Swapping side chains on a nanobody against an ABM domain-containing protein

Our target was an ABM domain-containing protein from an unclassified member of the Lentisphaerota.
Target sequence: MSDKDMITLVVPIRSRSDKKDAVRKRLVELAGQTVKEEGNICYNVHEEVAAPGDFIIYEKWKNQSALDFHMEQEYLKSFLSDGTELLREEIKGIFCKSLN
Starting nanobody, our first baseline, numbered straight along the chain: QVQLVESGGGSVQAGGSLRLSCVASGDVSSLLSGGWFRQAPGKEREGVAALRVRSGKTYYADSVKGRFTVSLDNAKNTVYLQMNSLKPEDTALYYCAAATEYPYNPLSARSWDYWGQGTQVTVSA

Backbone model:
């Protein structure tokens, strides 16, 4: 697997204040499904210590096709379809270059 | 940082075609997505079509699927919207949009960083 094809994403997720427990549960479930994808290298969900209900997902994918496959999965689409009810802002991923 | 300029709008009778163009300039190498949005009088801005630059994947609102095609010419930093079989309900101010982040919901207007001034499309019965 070539490092130059690898994709690193950092994904902030901002729950509505009354939905943080639900979002936490959904993100843990989403991670459990995502790590089974052949193209997933890692999928680590973090909650901000100073801001409960605000999460950061650290993701690595083998290549663009792996990320494209992930974006088509029904379990991700299901989570996204609930986004207006659960989240206070849209989900956007930040492409990152690994420095180590 | 990024400027977007739309062109190609105009008036057309129902069943006609138009092609919109959006030229990006400035720091264009950081753009990850391009797209088209529209706003009819008295309505909220809605997503029409979007394209992911890295993969070429496209997304369409249900109301335009099969009639509209979004495409990218990387050499010209230009995103196009080919609009066929136009209907009066397609009448709107059409905006080009671009993003430097990876929107999970590419047809949501709140996901985009840069916007053009808009180009009017009017479809008469």
């Amino acid at each position: 697997m070539s490092d130059k094809d690898m994709i690193t994403l950092v994904v902030p997720i901002r729950s509505r204040s009354d939905k943080k427990d639900a979002v936490r549960k959904r993100l843990v479930e989403l991670a459990g499904q995502t790590v089974k994808e052949e193209g997933n290298i890692c999928y680590n969900v973090h909650e901000e210590v100073a801001a409960p209900g605000d999460f950061i997902i650290y993701e690595k994918w083998k290549n663009q096709s792996a990320l494209d496959f992930h974006m088509e999965q029904e379990y991700l689409k299901s989570f996204l379809s609930d986004g207006t009810e659960l989240l206070r802002e849209e989900i956007k991923g930040i492409f990152c270059k690994s420095l180590n | 940082q990024v400027q977007l300029v739309e062109s190609g709008g105009g008036s057309v009778q129902a069943g006609g075609s138009l092609r919109l163009s959006c030229v990006a300039s400035g720091d264009v190498s950081s753009l990850l997505s391009g797209g088209w949005f529209r706003q009819a009088p008295g309505k909220e801005r809605e997503g029409v079509a979007a394209l992911r630059v890295r993969s070429g994947k496209t997304y369409y609102a249900d109301s335009v699927k099969g009639r509209f095609t979004v495409s990218l010419d990387n050499a010209k930093n230009t995103v196009y919207l080919q609009m066929n079989s136009l209907k009066p309900e397609d009448t709107a101010l059409y905006y080009c949009a671009a993003a430097t982040e990876y929107p999970y919901n590419p047809l949501s207007a709140r996901s985009w960083d840069y916007w053009g001034q808009g180009t009017q499309v009017t479809v008469s019965a």
Every structure and every effect on binding in this talk was computed from models, and none of it has been tested at the bench.

Round one was R54H + R110Y. Introducing this pair into the binder was predicted to lower its affinity for the target. In the baseline, R54, in the second CDR loop, hydrogen-bonded to the target's Q64 and lay against its F95. H54 kept F95 but lost Q64. In the third loop, R110 had rested on the target's E90, and Y110 still did, without the positive charge. The binder's D113 even gained a salt bridge to the target's K92. The lost hydrogen bond may have been the cost, but the two swaps came together and can't be separated. The baseline stayed put.

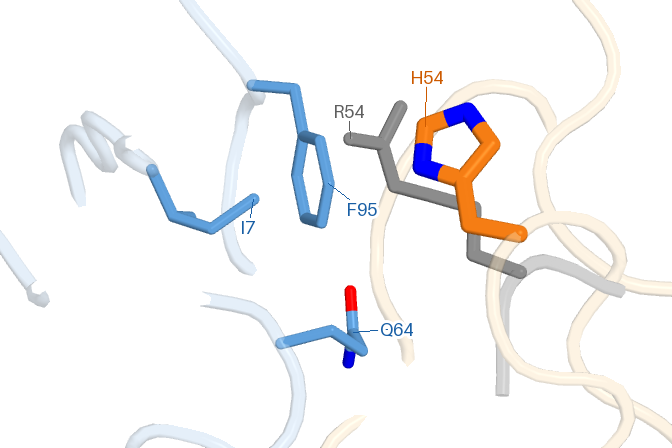
Close-up of R54H, with the old side chain in gray, the new one in orange, and target residues I7, Q64 and F95 in blue. Only one of the repeated predictions is pictured each time, with dashes for its possible hydrogen bonds; the discussion ignores those that don't recur across predictions.

Round two was K57Q + Y104L. Here's the takeaway for that pair: predicted binding deteriorated badly. K57, in the second loop, had paired its positive charge with the target's E72 and also touched D68. Y104, in the third loop, had sat among V11, M71, L80 and I91, with a hydrogen bond to E59 and a backbone pairing with I91. With both changed, the model could not place the binder with confidence, so there were no new contacts to trust. One plausible reason is that glutamine has no charge to offer an acidic patch, though leucine's loss of the aromatic ring could matter just as much. The baseline was kept.

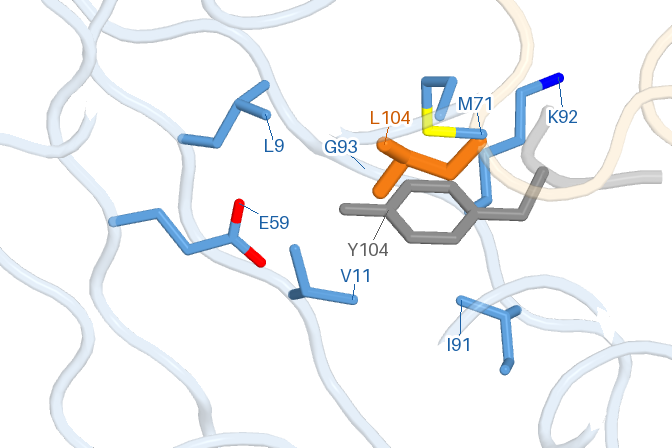
Close-up of Y104L, with target residues V11, L9, E59, M71, I91, K92 and G93.

Round three was S55T + Y104W. Against the target, this variant was predicted to perform far worse than the baseline. S55, in the second loop, was a small residue resting on the target's Q64, and T55 is only slightly bulkier. Y104 went to tryptophan, which is still aromatic but larger. Again no reliable placement came out. My inference is that the pocket around Y104 had little room for a bigger ring, but the serine swap rode along, so that stays a guess. Neither change was carried forward.

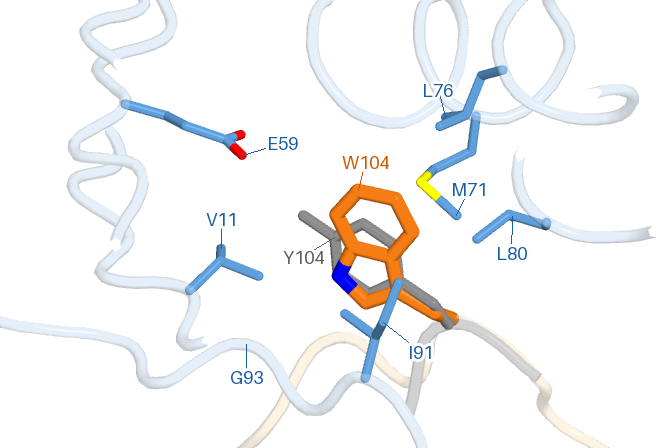
Close-up of Y104W, with target residues V11, E59, M71, L76, L80, I91 and G93.

Round four was E101K + N105R, both in the third loop. For this pair, the predicted verdict on binding was improvement. E101 had formed a salt bridge with the target's K92 and touched I94. K101 still lay against both, but the salt bridge was gone. N105 had made a hydrogen bond to the target's E90, while R105 packed on E90 and formed a salt bridge with it. An opposite charge facing E90 probably helped. The contacts don't explain what K101 added, since it put one positive charge beside another. Both swaps joined the baseline.

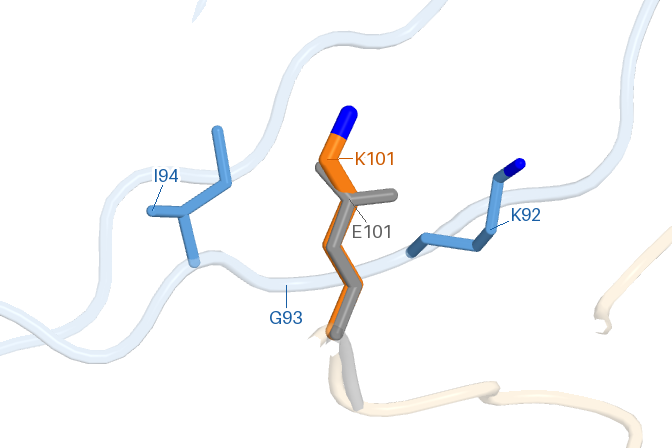
Close-up of E101K, with target residues K92, G93 and I94.

Round five was Y104F + R105L. Introducing the two into the binder was predicted to lower its affinity for the target by a wide margin. Y104 still packed on V11, M71, L80 and I91 in the new baseline, but no longer hydrogen-bonded to E59. F104 would keep the ring and drop only the hydroxyl. L105 would drop the charge that R105 held against E90. The model lost its confident placement, so neither new contact can be read. Losing the charge next to E90 seems the likelier problem, but this round alone can't show it. The baseline carried on unchanged.

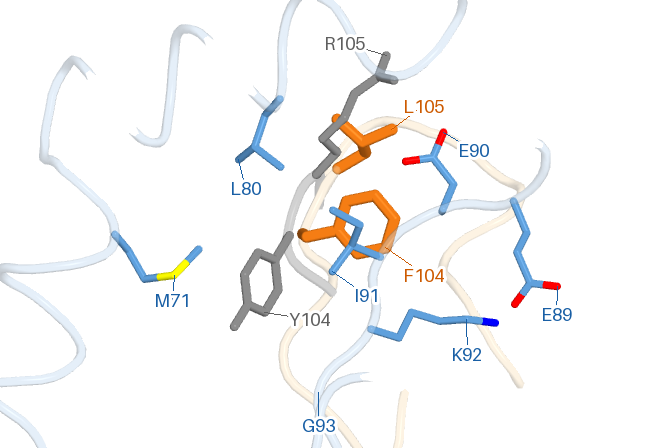
Close-up of Y104F + R105L, with the variant laid onto the earlier design's pose and target residues M71, L80, E89, E90, I91, K92 and G93.

Round six was Y102A + P103A, neighbors in the third loop. Here's the takeaway for the pair: predicted binding deteriorated heavily. Y102 had nestled against L67, M71, G93 and F95 on the target, and its backbone had paired with G93. P103 had only grazed I91 and K92. After the swaps, no trustworthy pose remained. Alanine is too small to fill the space a tyrosine had covered, which is a reasonable explanation, with the caveat that the proline changed too. Both alanines were dropped.

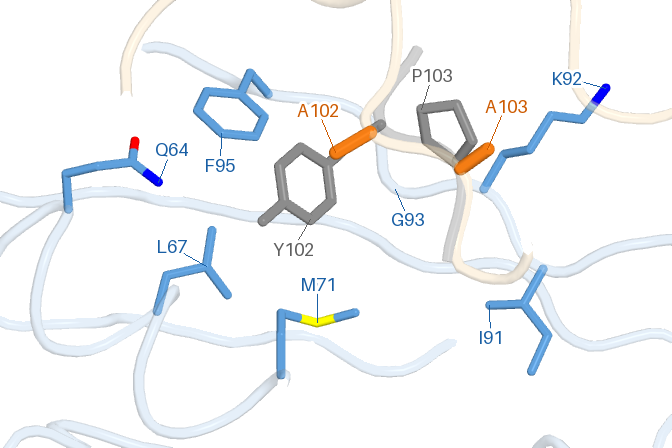
Close-up of Y102A + P103A, with the variant laid onto the earlier design's pose and target residues Q64, L67, M71, I91, K92, G93 and F95.

Round seven was Y102R + P103Y, at the same two positions. Against the target, this variant was predicted to perform far worse than the baseline. This time there was no shortage of size: R102 is long, and Y103 is much bulkier than proline. Still, the model gave no dependable placement. R102 would have brought a positive charge to a neighborhood built largely from L67, M71 and F95, and that greasy setting probably suited it poorly. Y103's share is unknown. The baseline kept Y102 and P103.

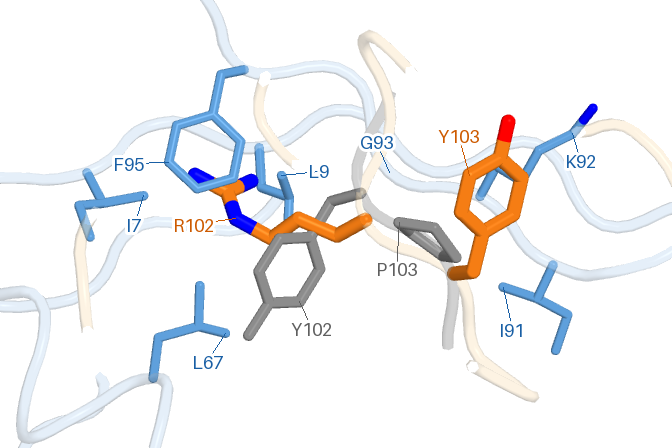
Close-up of Y102R + P103Y, with the variant laid onto the earlier design's pose and target residues I7, L9, L67, I91, K92, G93 and F95.

Round eight was R105Q + S111R. For this pair, the predicted verdict on binding was impairment. The binder settled in a different pose. R105 had held E90 through a salt bridge, while Q105 made only slight contact with the target's S65. S111, late in the third loop, had just brushed E90 and K92. R111 now formed a salt bridge with the target's E38, but it also sat near K62, another positive charge. The new salt bridge evidently did not make up for what the shift gave away. The baseline held.

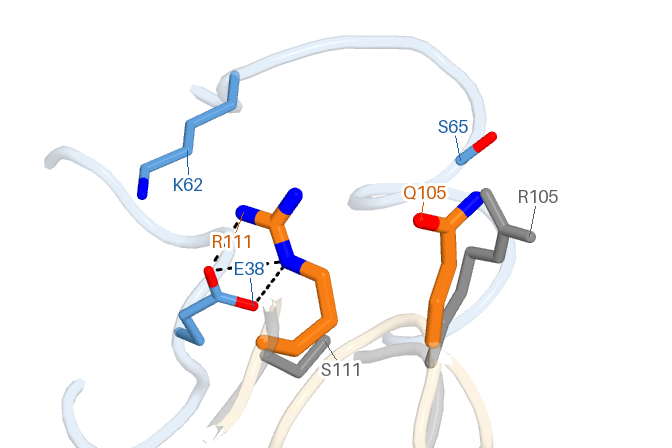
Close-up of R105Q + S111R, with the old binder laid onto the new pose and target residues E38, K62 and S65.

Round nine was L32F + R105N. Introducing these into the binder was predicted to lower its affinity for the target. L32, in the first loop, had leaned on the target's F95, and F32 did the same. N105 restored the hydrogen bond to E90 seen in the starting design, in place of the arginine's salt bridge. R54 also lost its hydrogen bond to Q64. The missing charge at 105 is a fair suspect, since asparagine is neutral, though F32 can't be cleared. R105 and L32 stayed in the baseline.

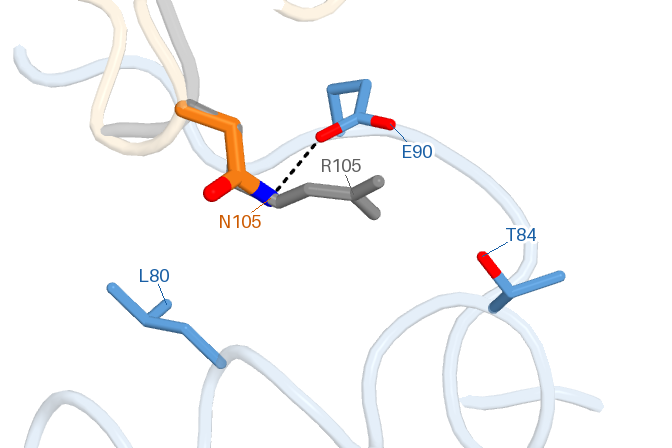
Close-up of R105N, with target residues L80, T84 and E90.

Round ten was S55G + S111I. Here's the takeaway: predicted binding deteriorated sharply. S55 had rested on Q64, and G55, with no side chain, made only faint contact there. I111 packed on E90, where S111 had hardly reached. More contact did not mean a better prediction here, perhaps because a greasy isoleucine gains little beside a charged glutamate. How much each swap cost is unresolved. Neither was kept.

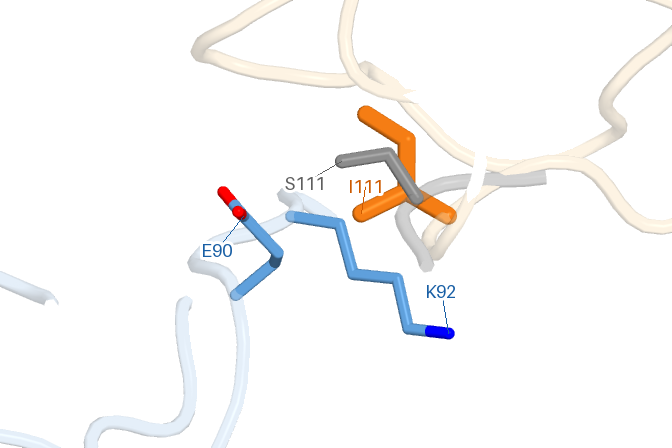
Close-up of S111I, with target residues E90 and K92.

Round eleven was Y104I + R110K. Against the target, this variant was predicted to perform far worse than the baseline. The binder moved to another pose. I104 left V11, M71, L80 and I91 behind and landed on E38, A66 and F69, with its backbone hydrogen-bonded to E38. K110 found no stable partner, though R110 had only skimmed E90 and K92 before. Isoleucine is greasy but has no aromatic ring, and that may be why the old site no longer held it. The baseline was untouched.

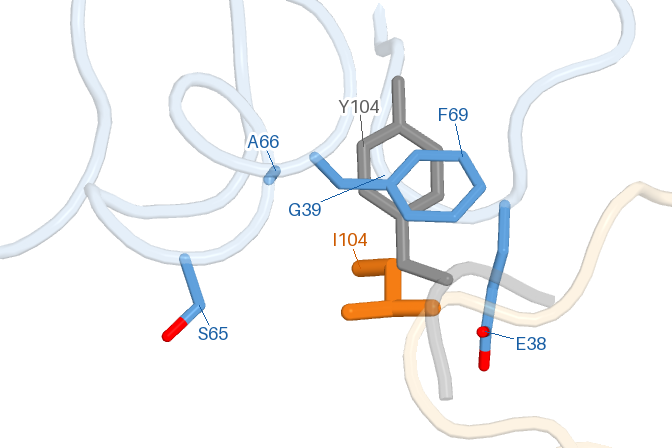
Close-up of Y104I, with the old binder laid onto the new pose and target residues E38, G39, S65, A66 and F69.

Round twelve was L32E + Y102L. For this pair, the predicted verdict on binding was improvement. E32 still lay against F95. L102 kept M71, G93 and F95, kept the backbone pairing with G93, and traded L67 for L9. Y104 picked up L76 and K92, while R54 lost its hydrogen bond to Q64. A compact, greasy leucine is a sensible match for L9, M71 and F95. The contacts don't show why a glutamate would be welcome at 32. Both swaps went into the baseline.

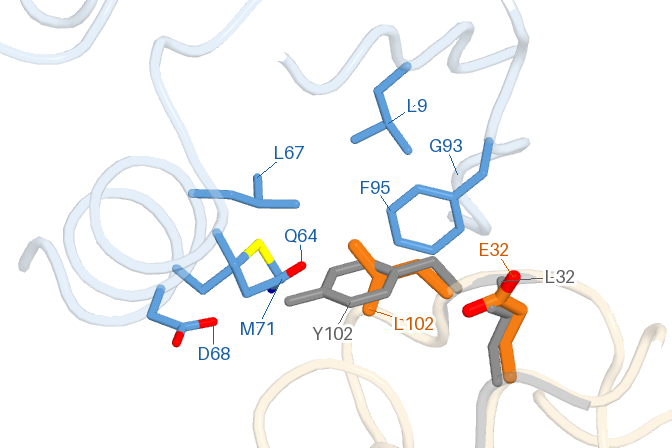
Close-up of L32E + Y102L, with target residues L9, Q64, L67, D68, M71, G93 and F95.

Round thirteen was S55E + S108G. Introducing the pair into the binder was predicted to lower its affinity for the target severely. S55 had been resting on Q64, and S108, in the third loop, had hydrogen-bonded to E90. No believable pose came back. E55 would have put a negative charge in a region that includes D68, and G108 has no side chain with which to hydrogen-bond to E90. Either could be to blame. Both serines stayed.

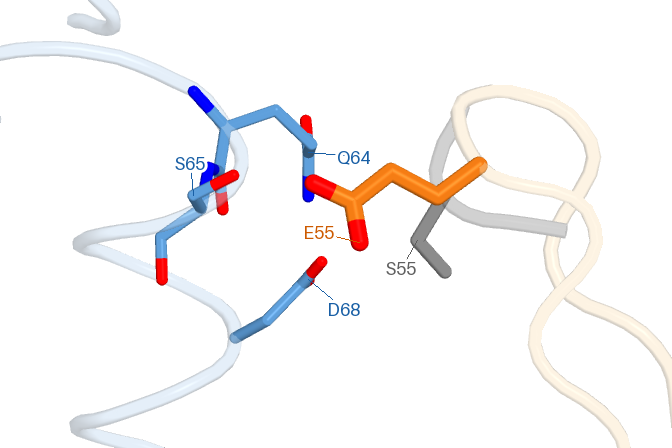
Close-up of S55E, with the variant laid onto the earlier design's pose and target residues Q64, S65 and D68.

Round fourteen was Y104F + R110K. Here's the takeaway: predicted binding held about steady. F104 kept every contact Y104 had made, including the backbone pairing with I91, and added L9. R110 had hydrogen-bonded to the backbone of R88, while K110 only grazed E90 and K92. The tyrosine's hydroxyl therefore seems dispensable here, which fits a mostly greasy pocket. With no gain, the baseline kept Y104 and R110.

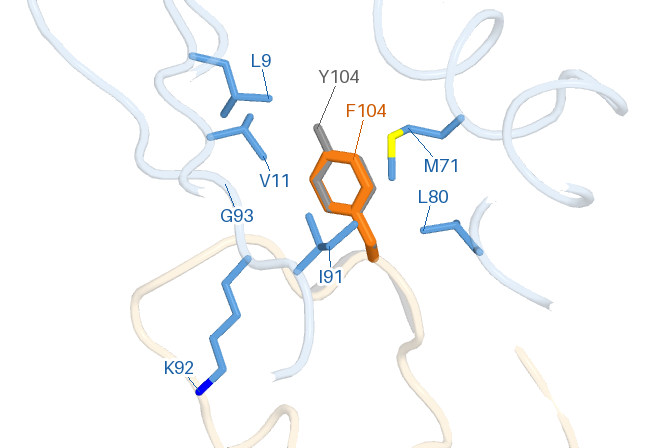
Close-up of Y104F, with target residues L9, V11, M71, L80, I91, K92 and G93.

Round fifteen was E32D + L102N. Against the target, this variant was predicted to perform far worse than the baseline. E32 had lain on F95, and D32 is the same charge on a shorter stem. L102 had sat among L9, M71, G93 and F95, and N102 is polar. The modeled placement fell apart. Polar asparagine in a greasy spot is the simpler explanation, though D32 may have contributed. E32 and L102 remained.

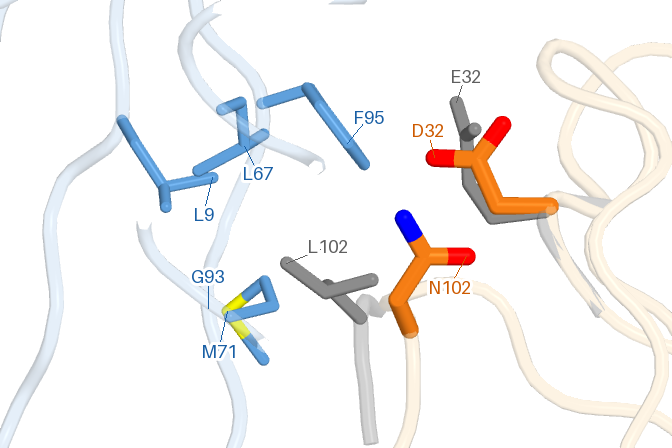
Close-up of E32D + L102N, with the variant laid onto the earlier design's pose and target residues L9, L67, M71, G93 and F95.

Round sixteen was K101N + R110K. For this pair, the predicted verdict on binding was impairment. K101 had touched K92 and I94, and the shorter N101 reached only K92. K110 again lost the hydrogen bond to the backbone of R88. Since R110K had also been present in the level result of round fourteen, N101's shorter reach is the stronger suspect, though the partners differed. The baseline stood.

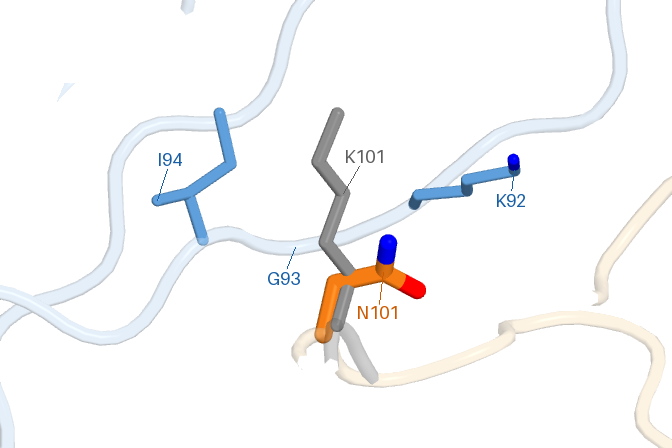
Close-up of K101N, with target residues K92, G93 and I94.

Round seventeen was P103N + Y104W. Introducing them into the binder was predicted to lower its affinity for the target by a large margin. W104 kept all of Y104's packing and added G93, but the backbone pairing with I91 disappeared. N103 brushed M71 instead of I91. R110's backbone gained a hydrogen bond to K92, and S111 gained one to E90. The lost pairing may have outweighed those gains, perhaps because of tryptophan's size, but the contacts don't settle it. Neither swap was kept.

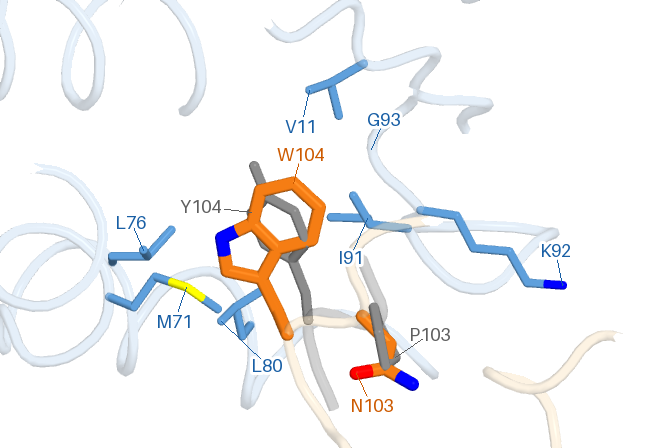
Close-up of P103N + Y104W, with target residues V11, M71, L76, L80, I91, K92 and G93.

That left the round twelve baseline as the best design overall, carrying L32E, E101K, Y102L and N105R, and predicted to bind far better than the starting nanobody.
Final sequence: QVQLVESGGGSVQAGGSLRLSCVASGDVSSLESGGWFRQAPGKEREGVAALRVRSGKTYYADSVKGRFTVSLDNAKNTVYLQMNSLKPEDTALYYCAAATKLPYRPLSARSWDYWGQGTQVTVSA

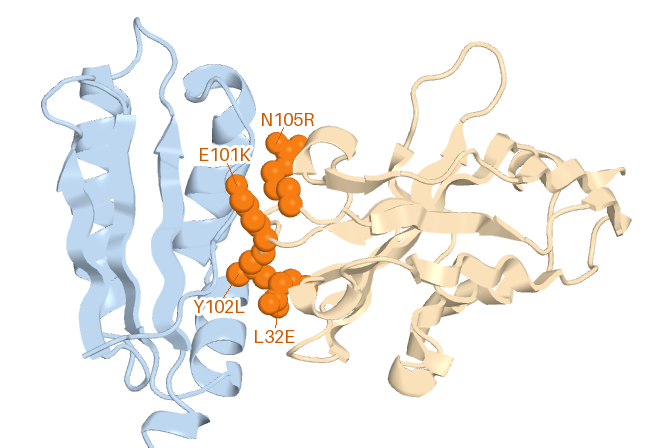
The whole final complex, with the target in pale blue, the binder in pale orange, and the side chains that differ from the start as orange spheres.

So what does this target want from a binder, as far as the predictions go? They favor a third loop that fills a greasy groove and meets E90 with a positive charge. At 104, they favor a flat aromatic of moderate size: tyrosine, or phenylalanine about equally. Leucine, isoleucine and tryptophan all appeared in variants that fared far worse. At 102, they favor leucine, with tyrosine workable, and the alanine, arginine and asparagine variants did badly. At 105, they favor arginine facing E90; asparagine, glutamine and leucine all came with losses. Lysine looks preferable to asparagine at 101, for reasons the contacts leave open.

In the second loop, S55 is best left small and polar, since threonine, glycine and glutamate each sat in a poor variant. K57, facing D68 and E72, is worth keeping on the evidence of one paired swap. Glutamate at 32 came in with a better design, but its own share is unproven. The things to avoid are polar or charged side chains at 102, oversized or non-aromatic ones at 104, and the loss of positive charge at 105. Nearly every lesson rests on paired swaps, so testing them one at a time would be the natural follow-up.